# Mutating a minibinder against a fungal alpha-galactosidase

The target was a fungal alpha-galactosidase, or possibly one domain of it. The binding site centred on a beta strand near its C-terminus and took in the neighbouring loops and a short helix.

Target sequence: MCYFSAGSYEDWRPDKASFLPSDKGSPLEGWPGEFWLNTSSTNVRSIMATRIQMAKDKACDGIDPDNVDGYDNTNGLSLSPATAADFVKYLSQEAHSRGLSMGLKNAGDIINEVLPFVEWQVNEQCVQYDDCGQLAPFIAQNKPVFHIDFGNEGIF

Starting minibinder, 87 residues: LIPGSIAVEVTLTDFDGRRHRVIAEAGETDESMRRFIASFVAGKYLTGVVVRPSDVTVTPEDLDDLLERGSVVLTIEGREFHFRRLN

Backbone model:
Amino acid sequence: MCYFSAGSYEDWRPDKASFLPSDKGSPLEGWPGEFWLNTSSTNVRSIMATRIQMAKDKACDGIDPDNVDGYDNTNGLSLSPATAADFVKYLSQEAHSRGLSMGLKNAGDIINEVLPFVEWQVNEQCVQYDDCGQLAPFIAQNKPVFHIDFGNEGIF
Amino acid sequence: LIPGSIAVEVTLTDFDGRRHRVIAEAGETDESMRRFIASFVAGKYLTGVVVRPSDVTVTPEDLDDLLERGSVVLTIEGREFHFRRLN
Repeated sequence: MCYFSAGSYEDWRPDKASFLPSDKGSPLEGWPGEFWLNTSSTNVRSIMATRIQMAKDKACDGIDPDNVDGYDNTNGLSLSPATAADFVKYLSQEAHSRGLSMGLKNAGDIINEVLPFVEWQVNEQCVQYDDCGQLAPFIAQNKPVFHIDFGNEGIF
Repeated sequence: LIPGSIAVEVTLTDFDGRRHRVIAEAGETDESMRRFIASFVAGKYLTGVVVRPSDVTVTPEDLDDLLERGSVVLTIEGREFHFRRLN
């Protein structure tokens, strides 16, 4: 599985110059050098398809696209659960067409809509916030949930 | 934890010699457990060695060891993956 940020711009990445000023929204709070992305932008989606192709070229089995839950944050864009679900479906189509599986990272509000398109859940803090119950649809569909604990490496 | 799930601790030593511990949850069905094991083994802990989920064989005895006896060790590409049921 290969990690990349799908929903945010990171000003240290090799492909940073490919993003347009209009693709970027507000800064991510607490994450210097990161900005929310307009996930409906054709340019943003083209860049993410290139990152997915790189994952295939590195022989990854799947992708872990981060930051798809920008709708819960001050983002300076028009991000919503609906745009997030559409973006996750796009990423899923691009991954599956290359023989890659895909996980859903956090994004509890869109689980029911995107569940058919993703193969597992990666969750960063549901125990801390006592909301792991919302992940039950994954178990019901024979899809695993992997936990990341910021205090210890729950490495996936 | 998710009510009704099987909680599993996985430990392994990566090819750099570092030990890793991951907590995961899966359904108790054979399909759920096979998907969980295959996805984890094919994950980034084997970076530098290509192991696909379809290349991972989990026998009925392996599942019985984990679900009924509480643990199983799988050796894949010379690496031991230690699975321990927590609930």

All structures and effects on binding described here were computed, and none was measured.

In the starting model, the binder's second strand paired with the target strand at V145 and H147. The binder's first helix lay across target N142, P144 and F146, and its N-terminal loop rested on the target helix around I139. Each candidate was built on the current lead, meaning the best design up to that point, and compared with it.

## The paired strand

The first candidate combined E25V and V51H. Binder E25, in the second strand, made a backbone hydrogen bond with target V145 and both hydrogen bonded to and packed against target H147, while loop residue V51 had no consistent contact. Predicted binding was much weaker, and the binder could no longer be placed reliably. Losing the polar interaction with H147 was a plausible cause, although the two mutations were not separated.

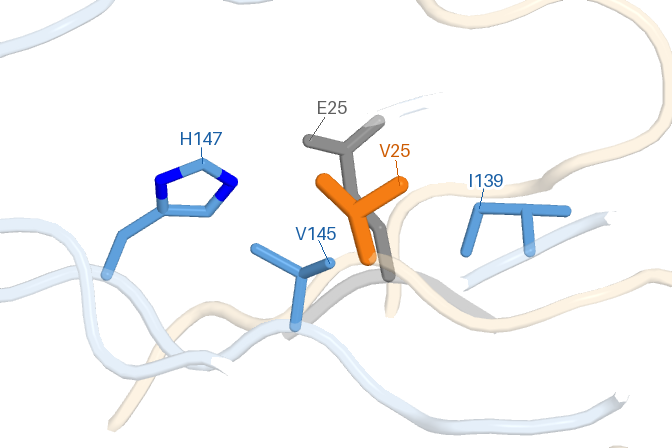
E25V overlaid on the earlier pose near target I139, V145 and H147, with the old side chain in gray, the new one in orange and target residues in blue. Dashes in these pictures mark polar contacts in a single prediction; some don't hold up in repeat predictions, and the text doesn't count them.

A26S changed the next residue of that strand, an alanine that only grazed target I139. This candidate was a poorer predicted binder. Its position on the target was uncertain, and such a faint original contact did little to explain why.

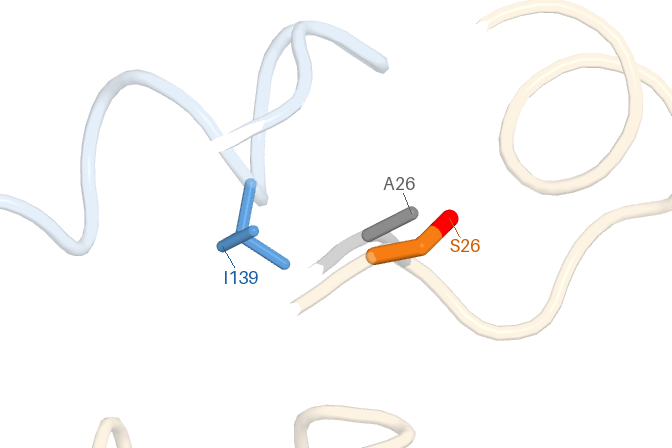
A26S beside target I139.

I23V shortened a strand residue whose backbone was hydrogen bonded to that of target H147. Predicted affinity was lower, and no dependable binding mode emerged. Valine has the same backbone groups and suits strands well, so the missing methyl group may have mattered for packing.

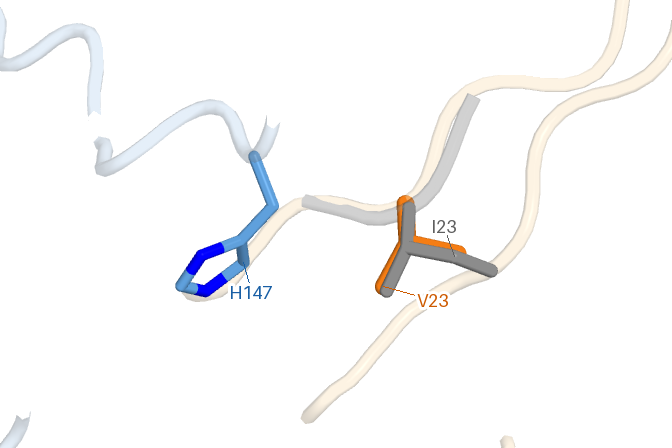
I23V with target H147.

## The first helix and the N-terminal loop

In the binder's first helix, E31V replaced a glutamate that hydrogen bonded to target N142 and lay against it. The mutation was predicted to be deleterious, leaving a complex too uncertain to read contacts from. Valine branches at its beta carbon and is a poor helix former, which may have unsettled this segment.

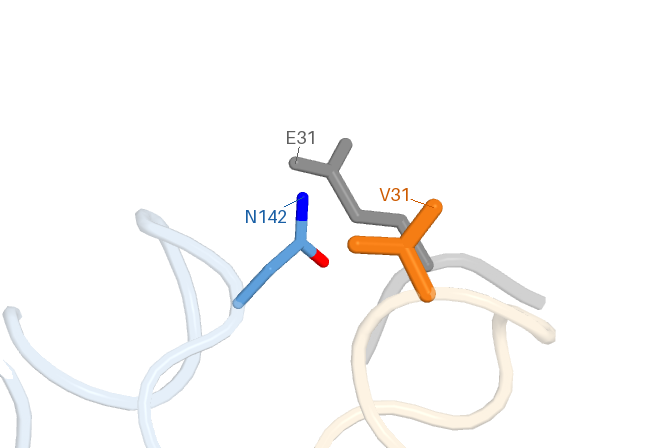
E31V next to target N142.

I2S and S5W came together in the N-terminal loop. Binder I2 sat in a hydrophobic patch formed by target C132, L135, A136, I139 and V145, and S5 leaned on target I139. Predicted affinity was far lower, with no well-defined docking arrangement. Serine probably could not cover the patch as isoleucine had, and tryptophan may have been too bulky, but either could have been responsible.

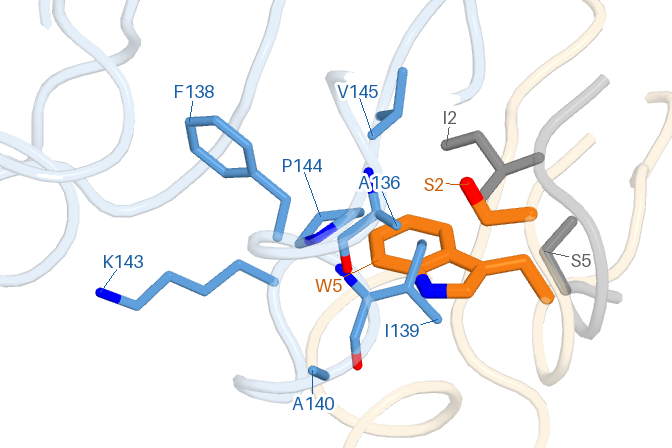
I2S and S5W overlaid on the earlier pose, with target residues including A136, I139 and V145.

E31L returned to the helix glutamate that bonded to target N142. Predicted binding was stronger, and this candidate became the current lead. L31 still packed against N142, without the hydrogen bond. Elsewhere, binder R35 gained hydrogen bonds to the backbone of target Q141 and N142, and binder G43 formed a backbone hydrogen bond with target M1. The glutamate's bond was evidently dispensable, and the contrast with valine suggested that leucine's longer reach or greater preference for helices made the difference.

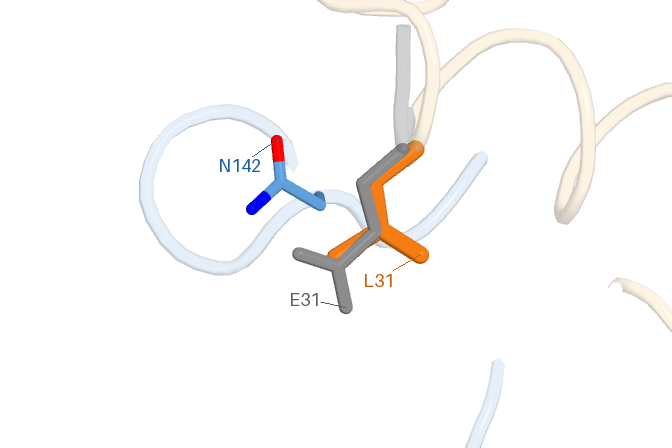
E31L next to target N142.

## The loop facing target D61

With E31L in place, V50A trimmed a binder loop residue that just brushed target D61. The result was a poorer predicted binder. A50 had no lasting contact, and the binder shifted, bringing its H20 and V22 against target I155 while losing the bond between G43 and target M1. The valine may have helped hold the loop in shape.

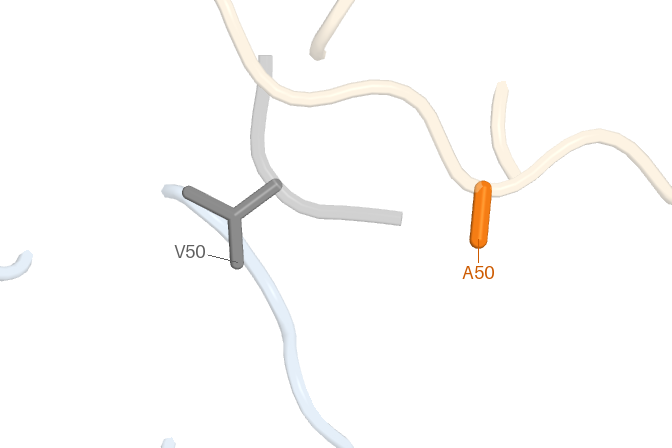
V50A with the earlier binder overlaid on the new pose and no target residue close enough to draw.

In the same loop, P53K replaced a proline that had no regular contact with the target. Predicted affinity was lower. K53 reached target D61 and packed against it, but the binder moved and again lost the G43 bond. Placing a lysine near an aspartate produced no salt bridge here, and the new contact apparently did not make up for the rearrangement.

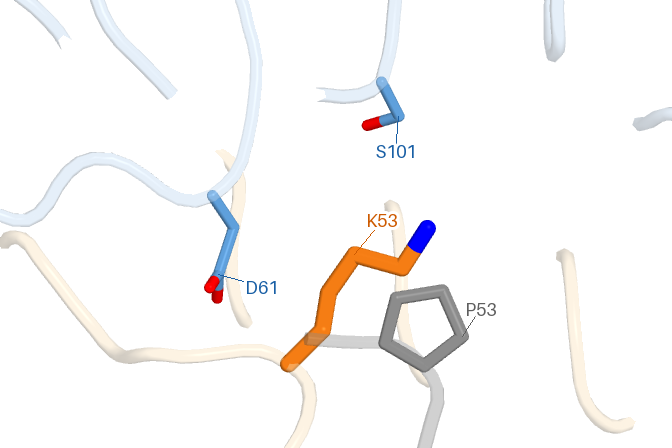
P53K near target D61 and S101, with the earlier binder overlaid on the new pose.

Another candidate paired P53K with R34L in the first helix. Neither original residue touched the target consistently. Predicted binding was much stronger, and both mutations joined E31L in the current lead.

K53 now made a backbone hydrogen bond to target D61, while L34 had no steady contact. The binder settled into a different position, with V22 against target F146, M33 against target P144 and F36 against target M1. In exchange, binder I2 left target C132 and V145, and T29 lost its hydrogen bond to target N142. Since P53K alone had been unfavorable, R34L made the difference in this background, perhaps by altering how the helix packed and presented its hydrophobic face. Whether it would have helped without K53 was not tested.

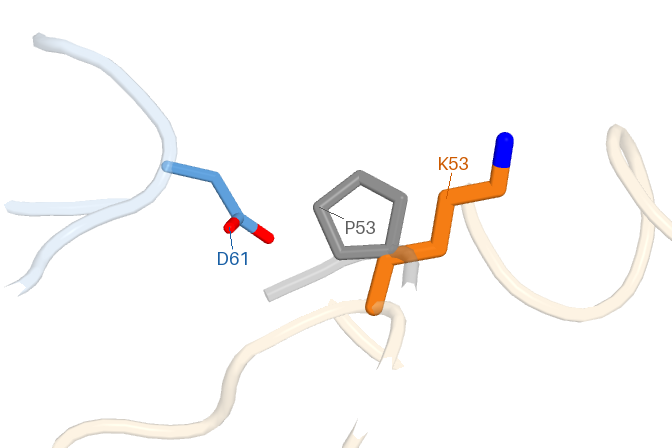
P53K in the double mutant, near target D61, with the earlier binder overlaid on the new pose.

## The loops flanking the interface

L1M changed the binder's first residue, which had no stable contact with the target. It was predicted to be beneficial and was carried forward in the current lead. The methionine made no stable contact either, so the interface offered no explanation for the gain.

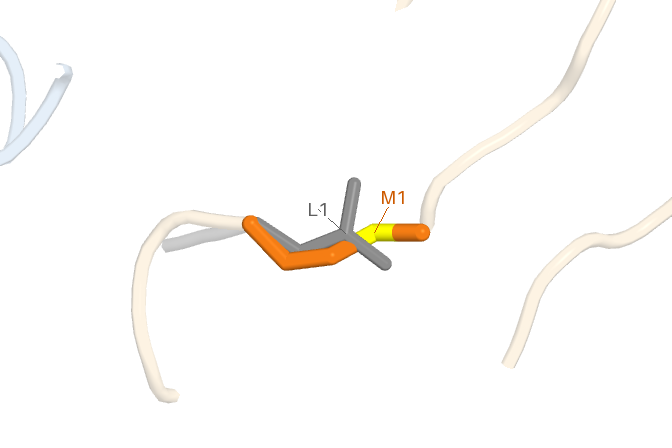
Binder mutation L1M, with no target residue near enough to draw.

S5Q and V50P altered two binder loops at once. S5 rested on target I139, and V50 by then packed against target C60. Predicted binding was weaker. Q5 kept the I139 contact, but P50 no longer engaged the target, and binder I2 lost target L135. Reduced packing in either loop, or proline's constraint on the backbone, could have accounted for the drop.

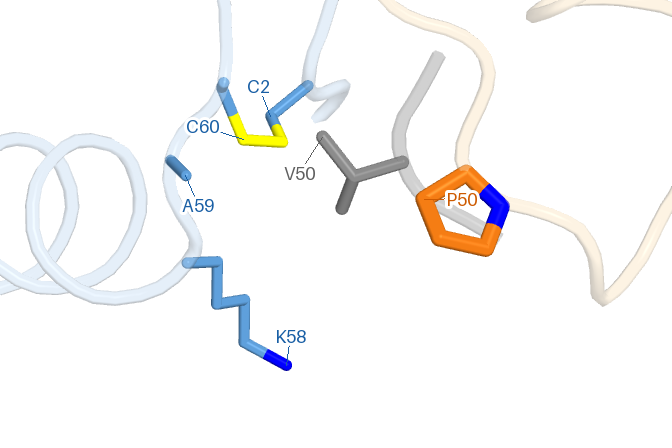
V50P with target C2, K58, A59 and C60.

## The hydrophobic patch around target F146

G4A was tried together with F40R. Binder G4, in the N-terminal loop, only skimmed target I139, whereas F40 in the first helix nestled among target M1, W120, V122 and F146. The pair was predicted to be deleterious. R40 formed a salt bridge with target D61 and kept its other neighbours except V122. Meanwhile, binder P3 moved onto target A136, I139 and A140, and I2 lost its hold on that helix. A charge in a hydrophobic patch and the displacement of I2 were both plausible costs.

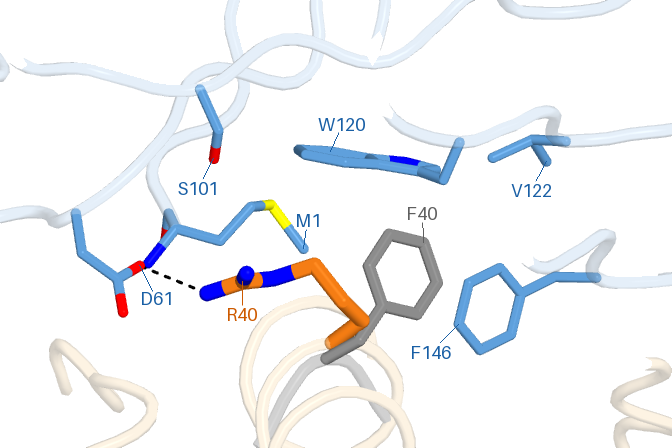
F40R among target M1, D61, W120, V122 and F146.

F40L changed only that phenylalanine, with its contacts to target M1, W120, V122 and F146. Predicted affinity was lower. Like arginine, leucine retained the others but missed V122. Hydrophobicity alone therefore seemed insufficient, and the aromatic ring was probably needed to fill the space.

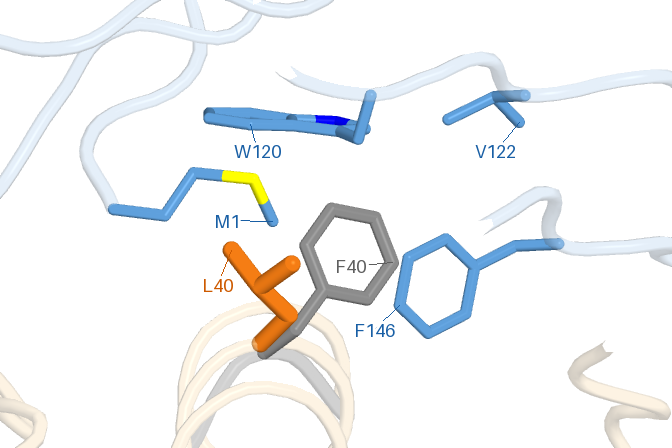
F40L among target M1, W120, V122 and F146.

## The ends of the paired strand

R21Y replaced a binder strand arginine that lay against target F156 and hydrogen bonded to its backbone. The mutation was predicted to be roughly neutral and was not kept. Y21 packed against target G154 instead, suggesting that this edge of the site could trade one contact for another.

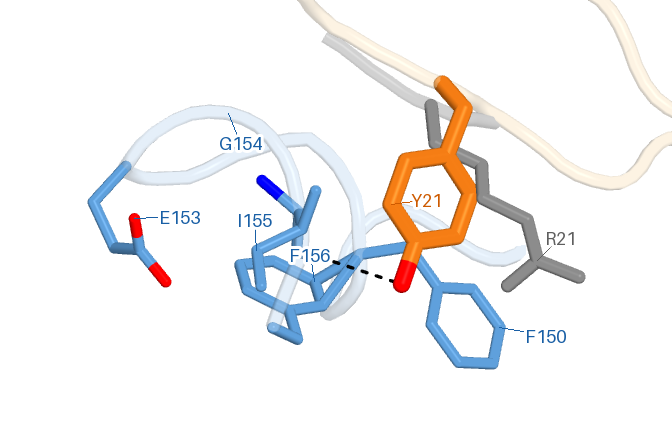
R21Y near target F150, E153, G154, I155 and F156.

E25V was also combined with A26D. Binder E25 still paired with target V145 and bonded to H147, while A26 lightly touched target I139 and N142. This was a far poorer predicted binder. V25 kept the backbone pairing and reached I139 but lost H147. D26 packed against target P144, and binder V50 gained target C2. However, binder I2, S5 and E28 lost interactions with target L135, I139 and N142, respectively. Both candidates containing E25V dropped sharply, which pointed to the H147 interaction, although E25V was never tested alone and position 26 had also been sensitive.

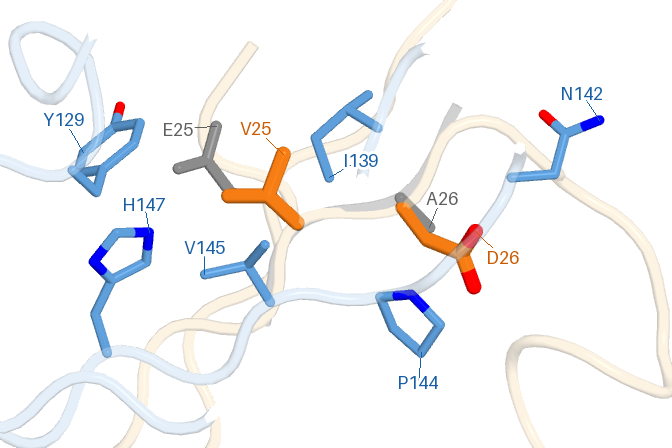
E25V and A26D with target residues including I139, N142, P144, V145 and H147.

## The whole interface

The best design carried L1M, E31L, R34L and P53K, and its predicted binding was much stronger than that of the start. Its interface was modelled with confidence, yet of the mutated residues only K53 made a steady contact there, so much of the gain was probably indirect.

Final sequence: MIPGSIAVEVTLTDFDGRRHRVIAEAGETDLSMLRFIASFVAGKYLTGVVVRKSDVTVTPEDLDDLLERGSVVLTIEGREFHFRRLN

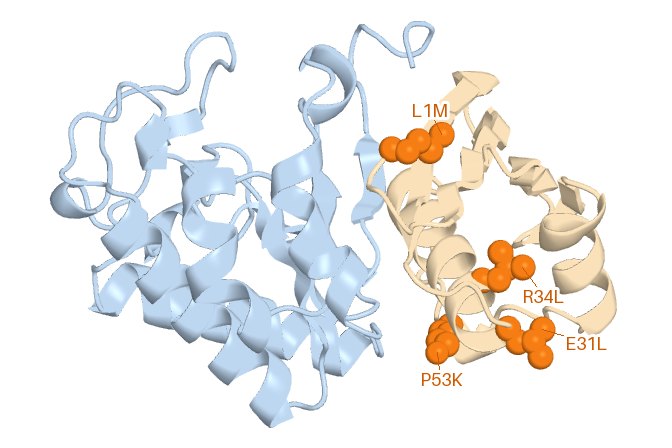
The final complex, with the target in pale blue, the binder in pale orange and side chains that differ from the start as orange spheres.

The predictions favored a binder strand paired with target V145 and H147, with isoleucine at position 23, a hydrogen-bonding glutamate at 25 and alanine at 26. Beside it, they favored hydrophobic cover over target M1, W120, V122, P144 and F146, supplied by binder V22, A24, M33, F36, I37 and an aromatic F40. On the flanks, binder I2 provided a nonpolar anchor on target L135, A136 and I139, V50 packed against target C60, and K53 bonded to target D61. Leucine was preferred at helix positions 31 and 34, and lysine at 53 helped only alongside L34.

The predictions argued against shrinking binder residues 23, 40 or 50, and against valine at 31 or serine at 26. With less certainty, because these mutations came in pairs, they also disfavored a polar residue at 2, the loss of E25 and trading the ring of F40 for a salt bridge.